Biochemist: Which surface of the target, a DUF2397 family protein from Mycobacterium avium, does this 67-residue minibinder cover?

Target: MKLGDTSVAELPDDARRALTYLVVPESDEYIAIMAVLESSPSDLTPAEVTAALRDRGTDLDARVVEVRLEKLREWAVVSARSDQTHVRRVQDLLRRNFRYTATRHGRQVQRFYETVLADTTVMREIPLQSLNAVVSALEALAGADAPPDQQWARARVNEVFIAQDNLDASLVGAEDTLMGLADRFDLDDAHTAELKSLLVNYARRVAIELDRGSDRAAIALRALTPRFTERERPGEWCK

Starting binder: MSKKEIKEEIKELGDEFLKAYKELIEILIEWYAKVTGMDYEDAKEIFKKFYESYDRFKRIFEILEKL

Co-folded model of the target and the binder:
């Protein structure tokens, strides 16, 4: 019997399956269930999950929730415990009594979705908030009747640095999560194609908003420094 | 969309995003230098953390492309 070799082979399989719930057709339902489990301090029955989903605006039939929880268990992102062992009872009744919790892998994948992929109000606004603060400061400078003092400018820049620190912390977390996924998962199958599509859609939205903010900032800067790159062509300024 | 097409789209999008982000950093540095009266190179040093975030975005897109 060979020692040690078997444990290494088992970890990649569980890690590879943990991404599946993000990329299947029913991913929105699985993601909602995982959000409930990840945020819960205790394990939950299917009925408790169904009620929590309804409280969050997701109306799923309890029988569907049971099926989804079993798929999540098959994908190693959820574990299940039975409250009682009445093996002669109908299987449906036994599953209704199961209590479910997110596994370590399940929590890792759900946090990756929430911090990197999801369009949540918090995650959506963190990278854009630092940009919006600077653009707003530049627009205010451009619109002022008299130039703001240096103390005002320093306050605006300090707000930008604070927002930048928050952005960098989010990027560190995202990088660590992605490296962990790349180390643990074979991401060459169809499931990884859907994950990549979600990331592309997120990155596209951020790039559009960044481009708009950059354009607005450039306009504001030109208004502040009209002589910075003044041209010699006489018609440029509407003379 | 095939795996090859997705990888190419991630690369193109990452390049566009990084270009826009770098342009914003340069606008911020220019604005700060003008408002404070500081030399551009001195102002650029103050914004060094923004270039560190640029590099981190770049690494994230590189990991996504390889996934």

Structural biologist: Its two helices cover a largely helical surface, hydrophobic with charged patches. All structures and binding effects here are inferred by computation, not observed. Each trial alters the template, meaning the best design so far.

Biochemist: Take K34L with R56G. Binder Lys34 touches target Thr225 and Phe228, while Arg56 forms salt bridges with target Asp168 and Glu175. Is this variant predicted to bind more strongly?

Structural biologist: No, it appears weaker, and it cannot be placed reliably. Lost salt bridges may matter, but the substitutions are not separated.

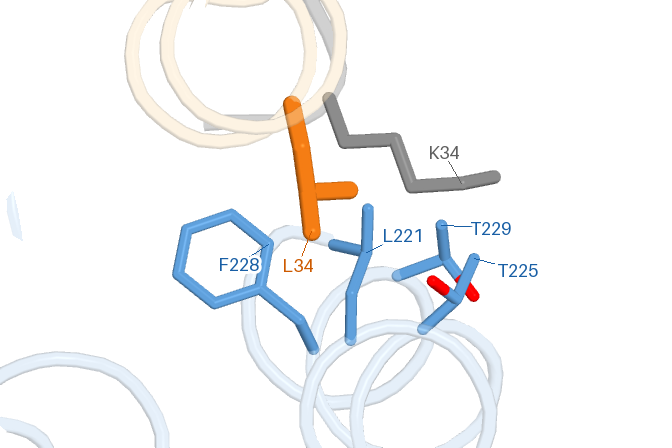
K34L near target Thr225 and Phe228, with the old side chain gray, the new one orange and target residues blue. These views use one predicted model apiece and draw its polar contacts as dashes; the text counts only contacts that most of the models share.

Biochemist: Binder Phe50 rests against target Val160, Phe161 and Gln164. Does F50Q weaken or strengthen the grip?

Structural biologist: It weakens the predicted grip, and no dependable binding arrangement emerges. Polar glutamine probably suits this greasy patch poorly.

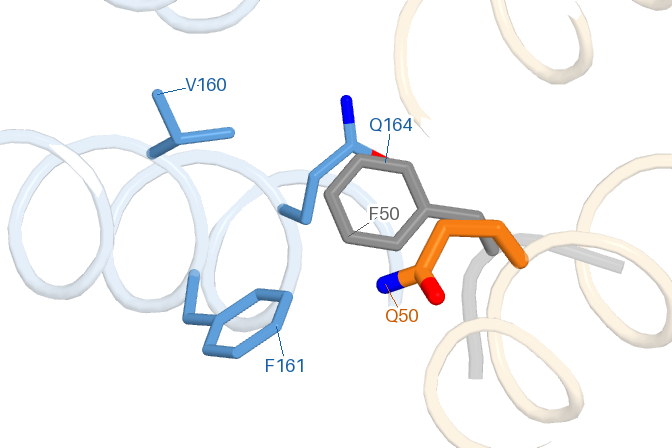
F50Q beside target Val160, Phe161 and Gln164.

Biochemist: Besides its salt bridges, binder Arg56 lies against target Leu171 and Val172. What would you expect from R56Y?

Structural biologist: Probably weaker binding. The modelled placement is too uncertain to read contacts, but neutral tyrosine cannot replace arginine's charge pairing.

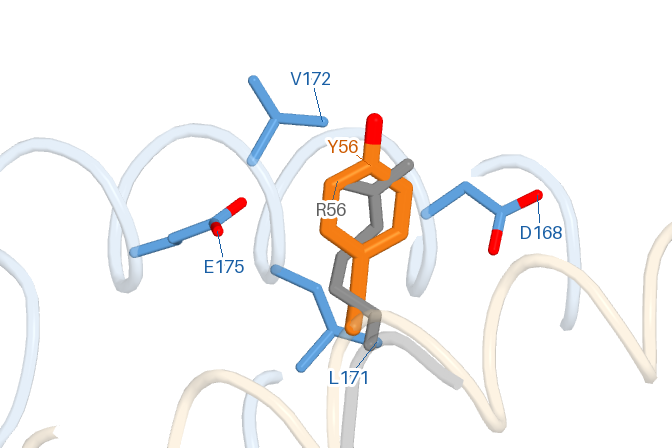
R56Y with target Asp168, Leu171, Val172 and Glu175.

Biochemist: Binder Lys3 touches target Asp189, and Ile6 touches target Ala193 and Lys196. Is K3I with I6K predicted to bind more strongly?

Structural biologist: Yes, it appears stronger and becomes the template. Ile3 meets target Ser197, while Lys6 lies along target Val200 and Arg204 and hydrogen-bonds to Asn201. Binder Lys7, Ile10 and Phe61 also gain contacts, so the pair may seat the binder better.

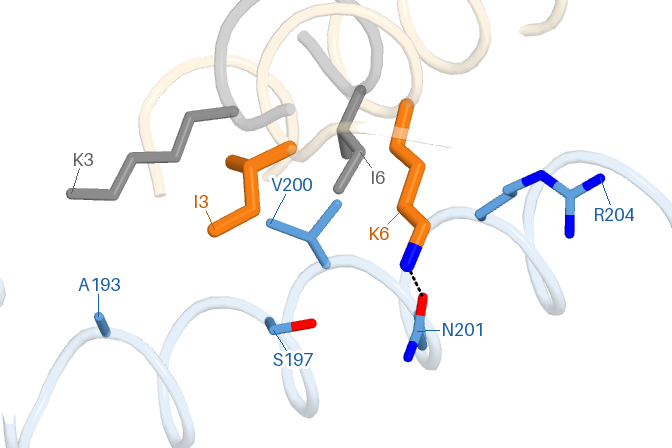
K3I and I6K near target Ser197, Val200 and Asn201, with the old binder overlaid on the new pose.

Biochemist: Binder Phe17 contacts target Leu131, Leu210 and Ser214, and Val35 contacts target Ala153. Do F17Y and V35T together tighten or loosen the grip?

Structural biologist: They loosen it in the prediction. Tyr17 keeps only Leu210, Thr35 stays against Ala153, and some packing elsewhere disappears. Each adds a hydroxyl that may be costly to bury, so either could be responsible.

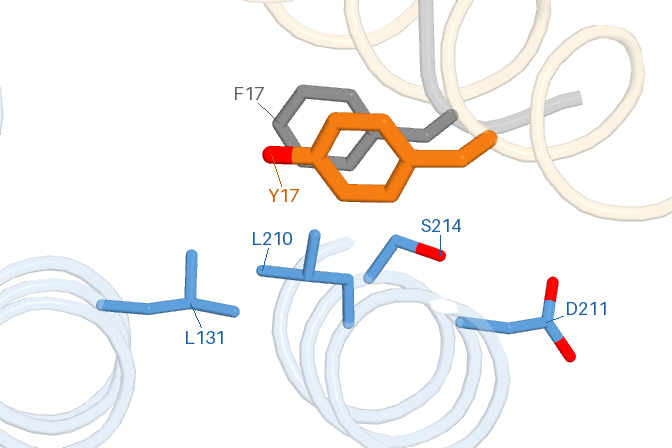
F17Y among target Leu131, Leu210 and Ser214.

Biochemist: Returning to binder Arg56, paired with target Asp168 and Glu175, what should R56W do to binding?

Structural biologist: It is expected to weaken it. Tryptophan lies against target Leu171, Val172 and Glu175 without salt bridges, suggesting that bulk cannot replace charge here.

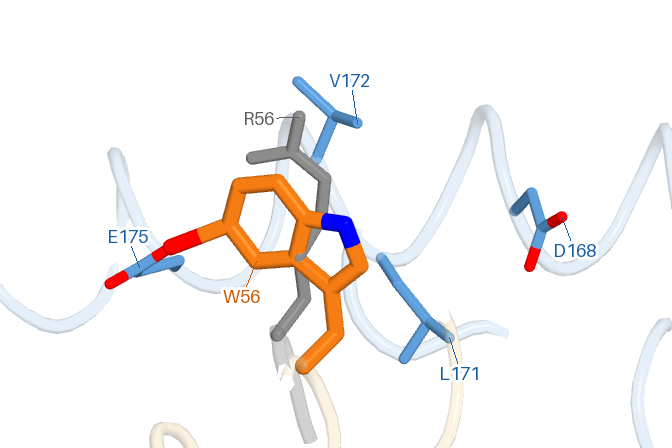
R56W with target Asp168, Leu171, Val172 and Glu175.

Biochemist: Binder Arg59 also pairs with target Glu175. Is R59K predicted to bind more strongly?

Structural biologist: No, it appears weaker. Lysine keeps the salt bridge, so the local contacts don't explain this, though binder Trp31 loses touch with target Ala153.

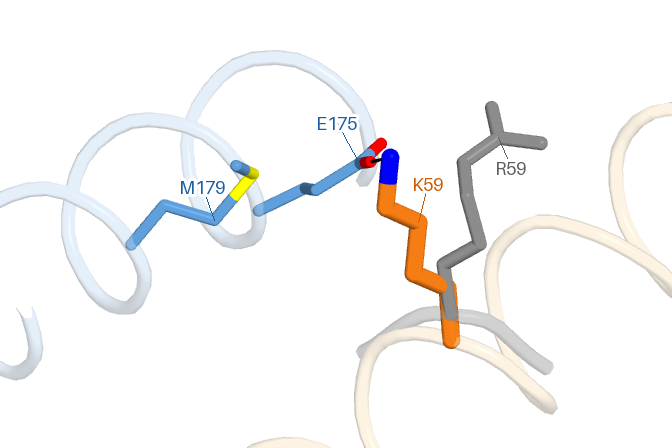
R59K beside target Glu175 and Met179.

Biochemist: Binder Ser53 hydrogen-bonds to target Gln164 and Asp168. Does S53T weaken or strengthen the grip?

Structural biologist: It strengthens the computed grip and is carried forward. Threonine preserves those bonds and adds packing against Gln164, probably through its extra methyl group. Binder Trp31 also reaches target Phe228.

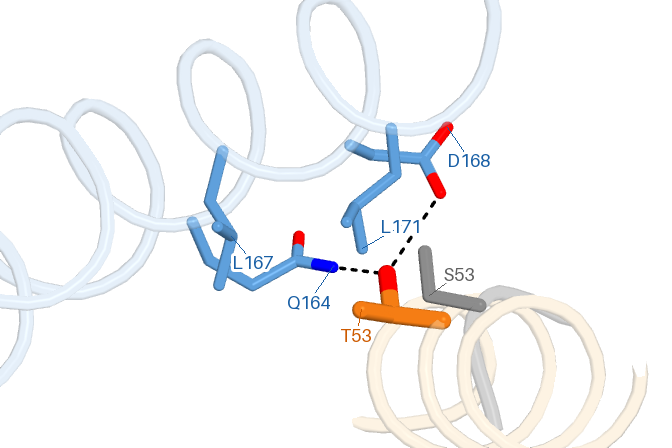
S53T beside target Gln164 and Asp168.

Biochemist: Binder Leu24 touches target Ala217 and Leu221, Phe47 touches target Val157 and Phe161, and Arg56 has its salt bridges. What would you expect from L24N, F47S and R56Y together?

Structural biologist: Probably weaker binding. Asn24 gains a hydrogen bond to the backbone of target Ser214, but Ser47 makes no lasting contact and Tyr56 retains only packing. Those losses plausibly outweigh the gain.

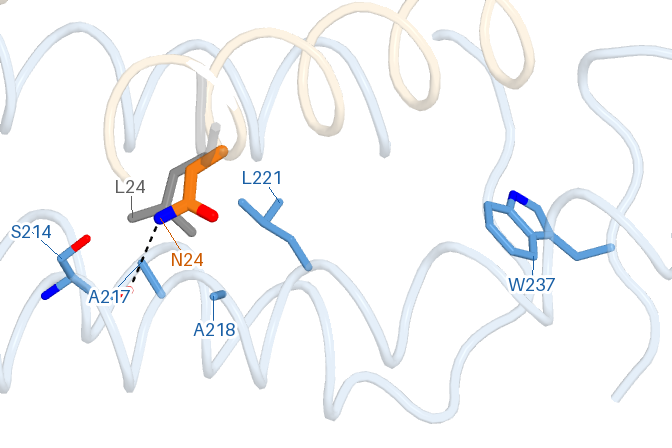
L24N near target Ser214, Ala217 and Leu221.

Biochemist: Binder Leu64 sits against target Leu178 and Ala203. Is L64F predicted to bind more strongly?

Structural biologist: Yes, it appears stronger and joins the template. The ring keeps those neighbours and reaches target Tyr202 and Val206, probably filling hydrophobic space that leucine leaves open. Binder Leu67 also gains contacts with target Lys196, Leu199 and Val200.

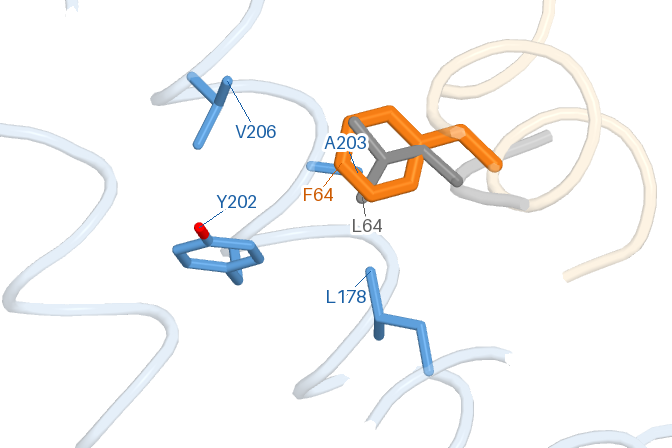
L64F among target Leu178, Tyr202, Ala203 and Val206.

Biochemist: Binder Lys7 touches target Val200 near the like-charged Lys196, Ile27 touches target Leu221 and Thr225, and binder Glu30 has no stable partner. How do K7A, I27S and E30K affect the grip?

Structural biologist: They weaken the predicted grip greatly. Ala7 and Lys30 make no persistent contact, Ser27 only grazes its neighbours, and binder Leu67 loses target Val200. Lost hydrophobic packing is the likely cause, though no substitution is isolated.

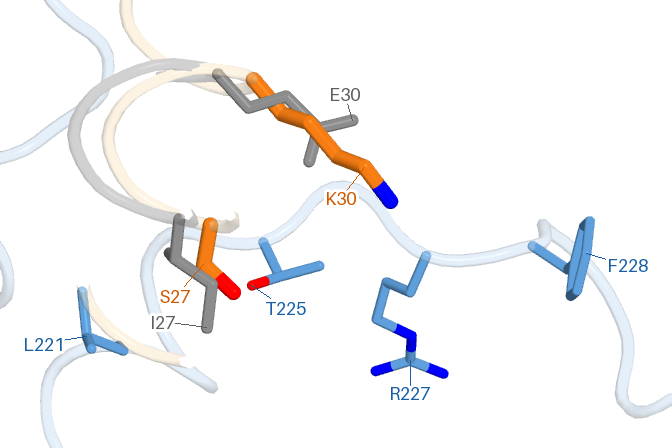
I27S and E30K near target Leu221, Thr225 and Phe228.

Biochemist: Binder Leu24 and Ile27 both lean on target Leu221, while binder Glu62 lacks a regular contact. What would you expect from L24A, I27M and E62K?

Structural biologist: Probably stronger binding, so all three enter the template. Ala24 just brushes Leu221, Met27 rests against it, and Lys62 stays unengaged. These contacts don't explain the improvement.

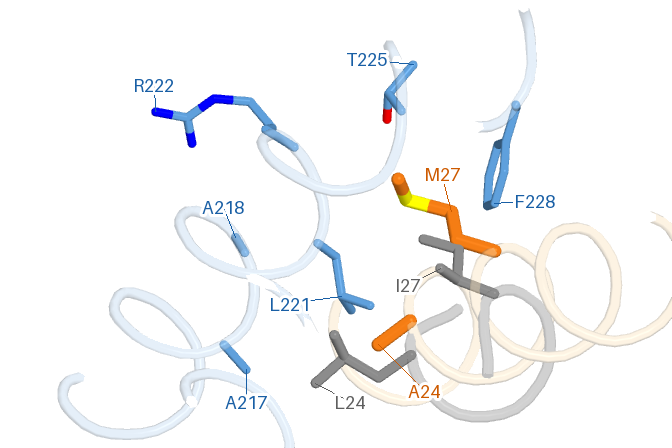
L24A and I27M near target Ala217, Leu221 and Thr225.

Biochemist: Binder Asp15 has no stable partner, Glu30 skims target Phe228, and the backbone of binder Thr36 hydrogen-bonds to target Gln150. Is the D15E, E30K and T36I variant predicted to bind more strongly?

Structural biologist: No, it appears comparable, and the template stays. Glu15 and Lys30 behave like their predecessors. Ile36 keeps the backbone bond and touches target Arg154, but binder Tyr32 loses its hydrogen bond to that arginine, perhaps cancelling the gain.

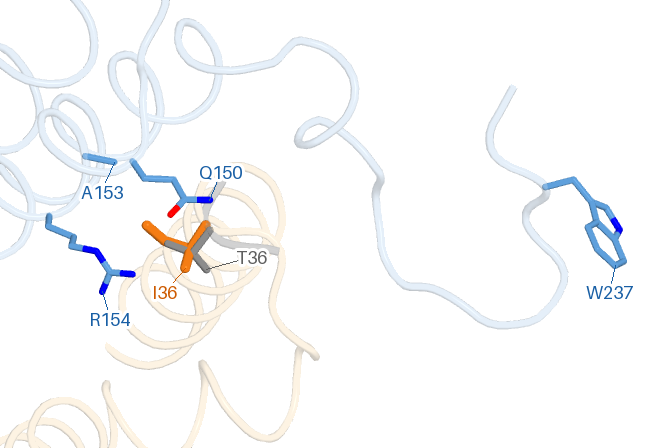
T36I beside target Gln150, Ala153 and Arg154.

Biochemist: Binder Ala20 lightly touches target Ser214. Does A20N weaken or strengthen the grip?

Structural biologist: Neither: the modelled grip is essentially unchanged, so alanine stays. Asparagine hydrogen-bonds to Ser214, which may merely repay the cost of shedding water.

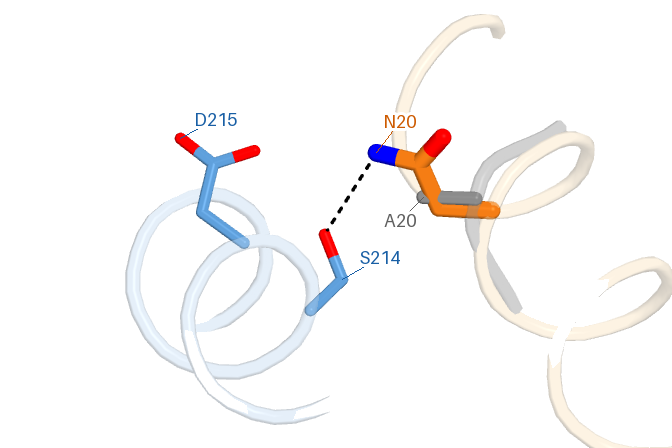
A20N beside target Ser214 and Asp215.

Biochemist: Binder Met27 rests on target Leu221. What would you expect M27V to do to binding, if anything?

Structural biologist: Probably nothing, and methionine is retained. Valine contacts target Leu221 and Thr225, suggesting that this position accepts different hydrophobic shapes.

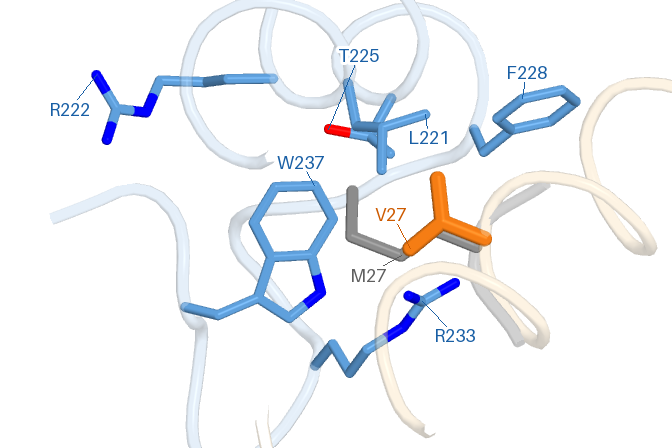
M27V near target Leu221 and Thr225.

Biochemist: Which design comes out best overall?

Structural biologist: The one carrying K3I, I6K, L24A, I27M, S53T, E62K and L64F. It is predicted to bind far better than the start, with a confidently modelled interface.

Its sequence: MSIKEKKEEIKELGDEFLKAYKEAIEMLIEWYAKVTGMDYEDAKEIFKKFYETYDRFKRIFKIFEKL

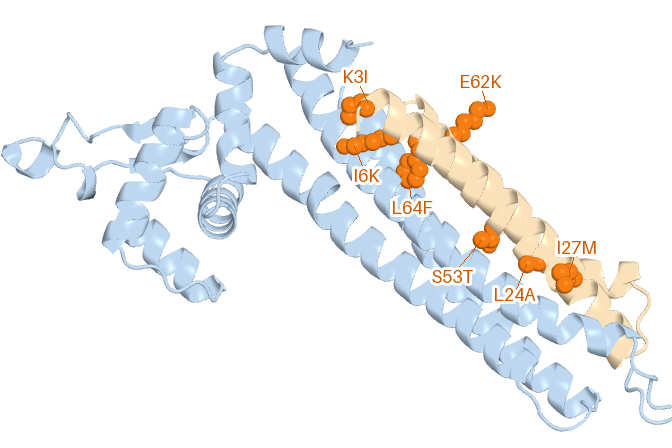
The final complex, with the target pale blue, the binder pale orange and side chains that differ from the start as orange spheres.

Biochemist: So what does this target want from a binder?

Structural biologist: The predictions favor broad hydrophobic coverage: binder Phe50 against target Val160 and Phe161, Phe64 against target Leu178 and Val206, and a nonpolar residue at binder position 27 against target Leu221. Binder Trp31 and Phe57 also pack extensively, though no trial changes them.

Among polar positions, they favor binder Arg56 bridging target Asp168 and Glu175, arginine over lysine at binder position 59, and Thr53 bonding to target Gln164 and Asp168. Binder Ile3 and Lys6 are favored as a pair, near target Val200.

They argue against replacing Arg56 with aromatics or making hydrophobic contact residues polar, although only F50Q tests the latter alone. An extra hydrogen bond, as at binder position 20, need not improve predicted binding.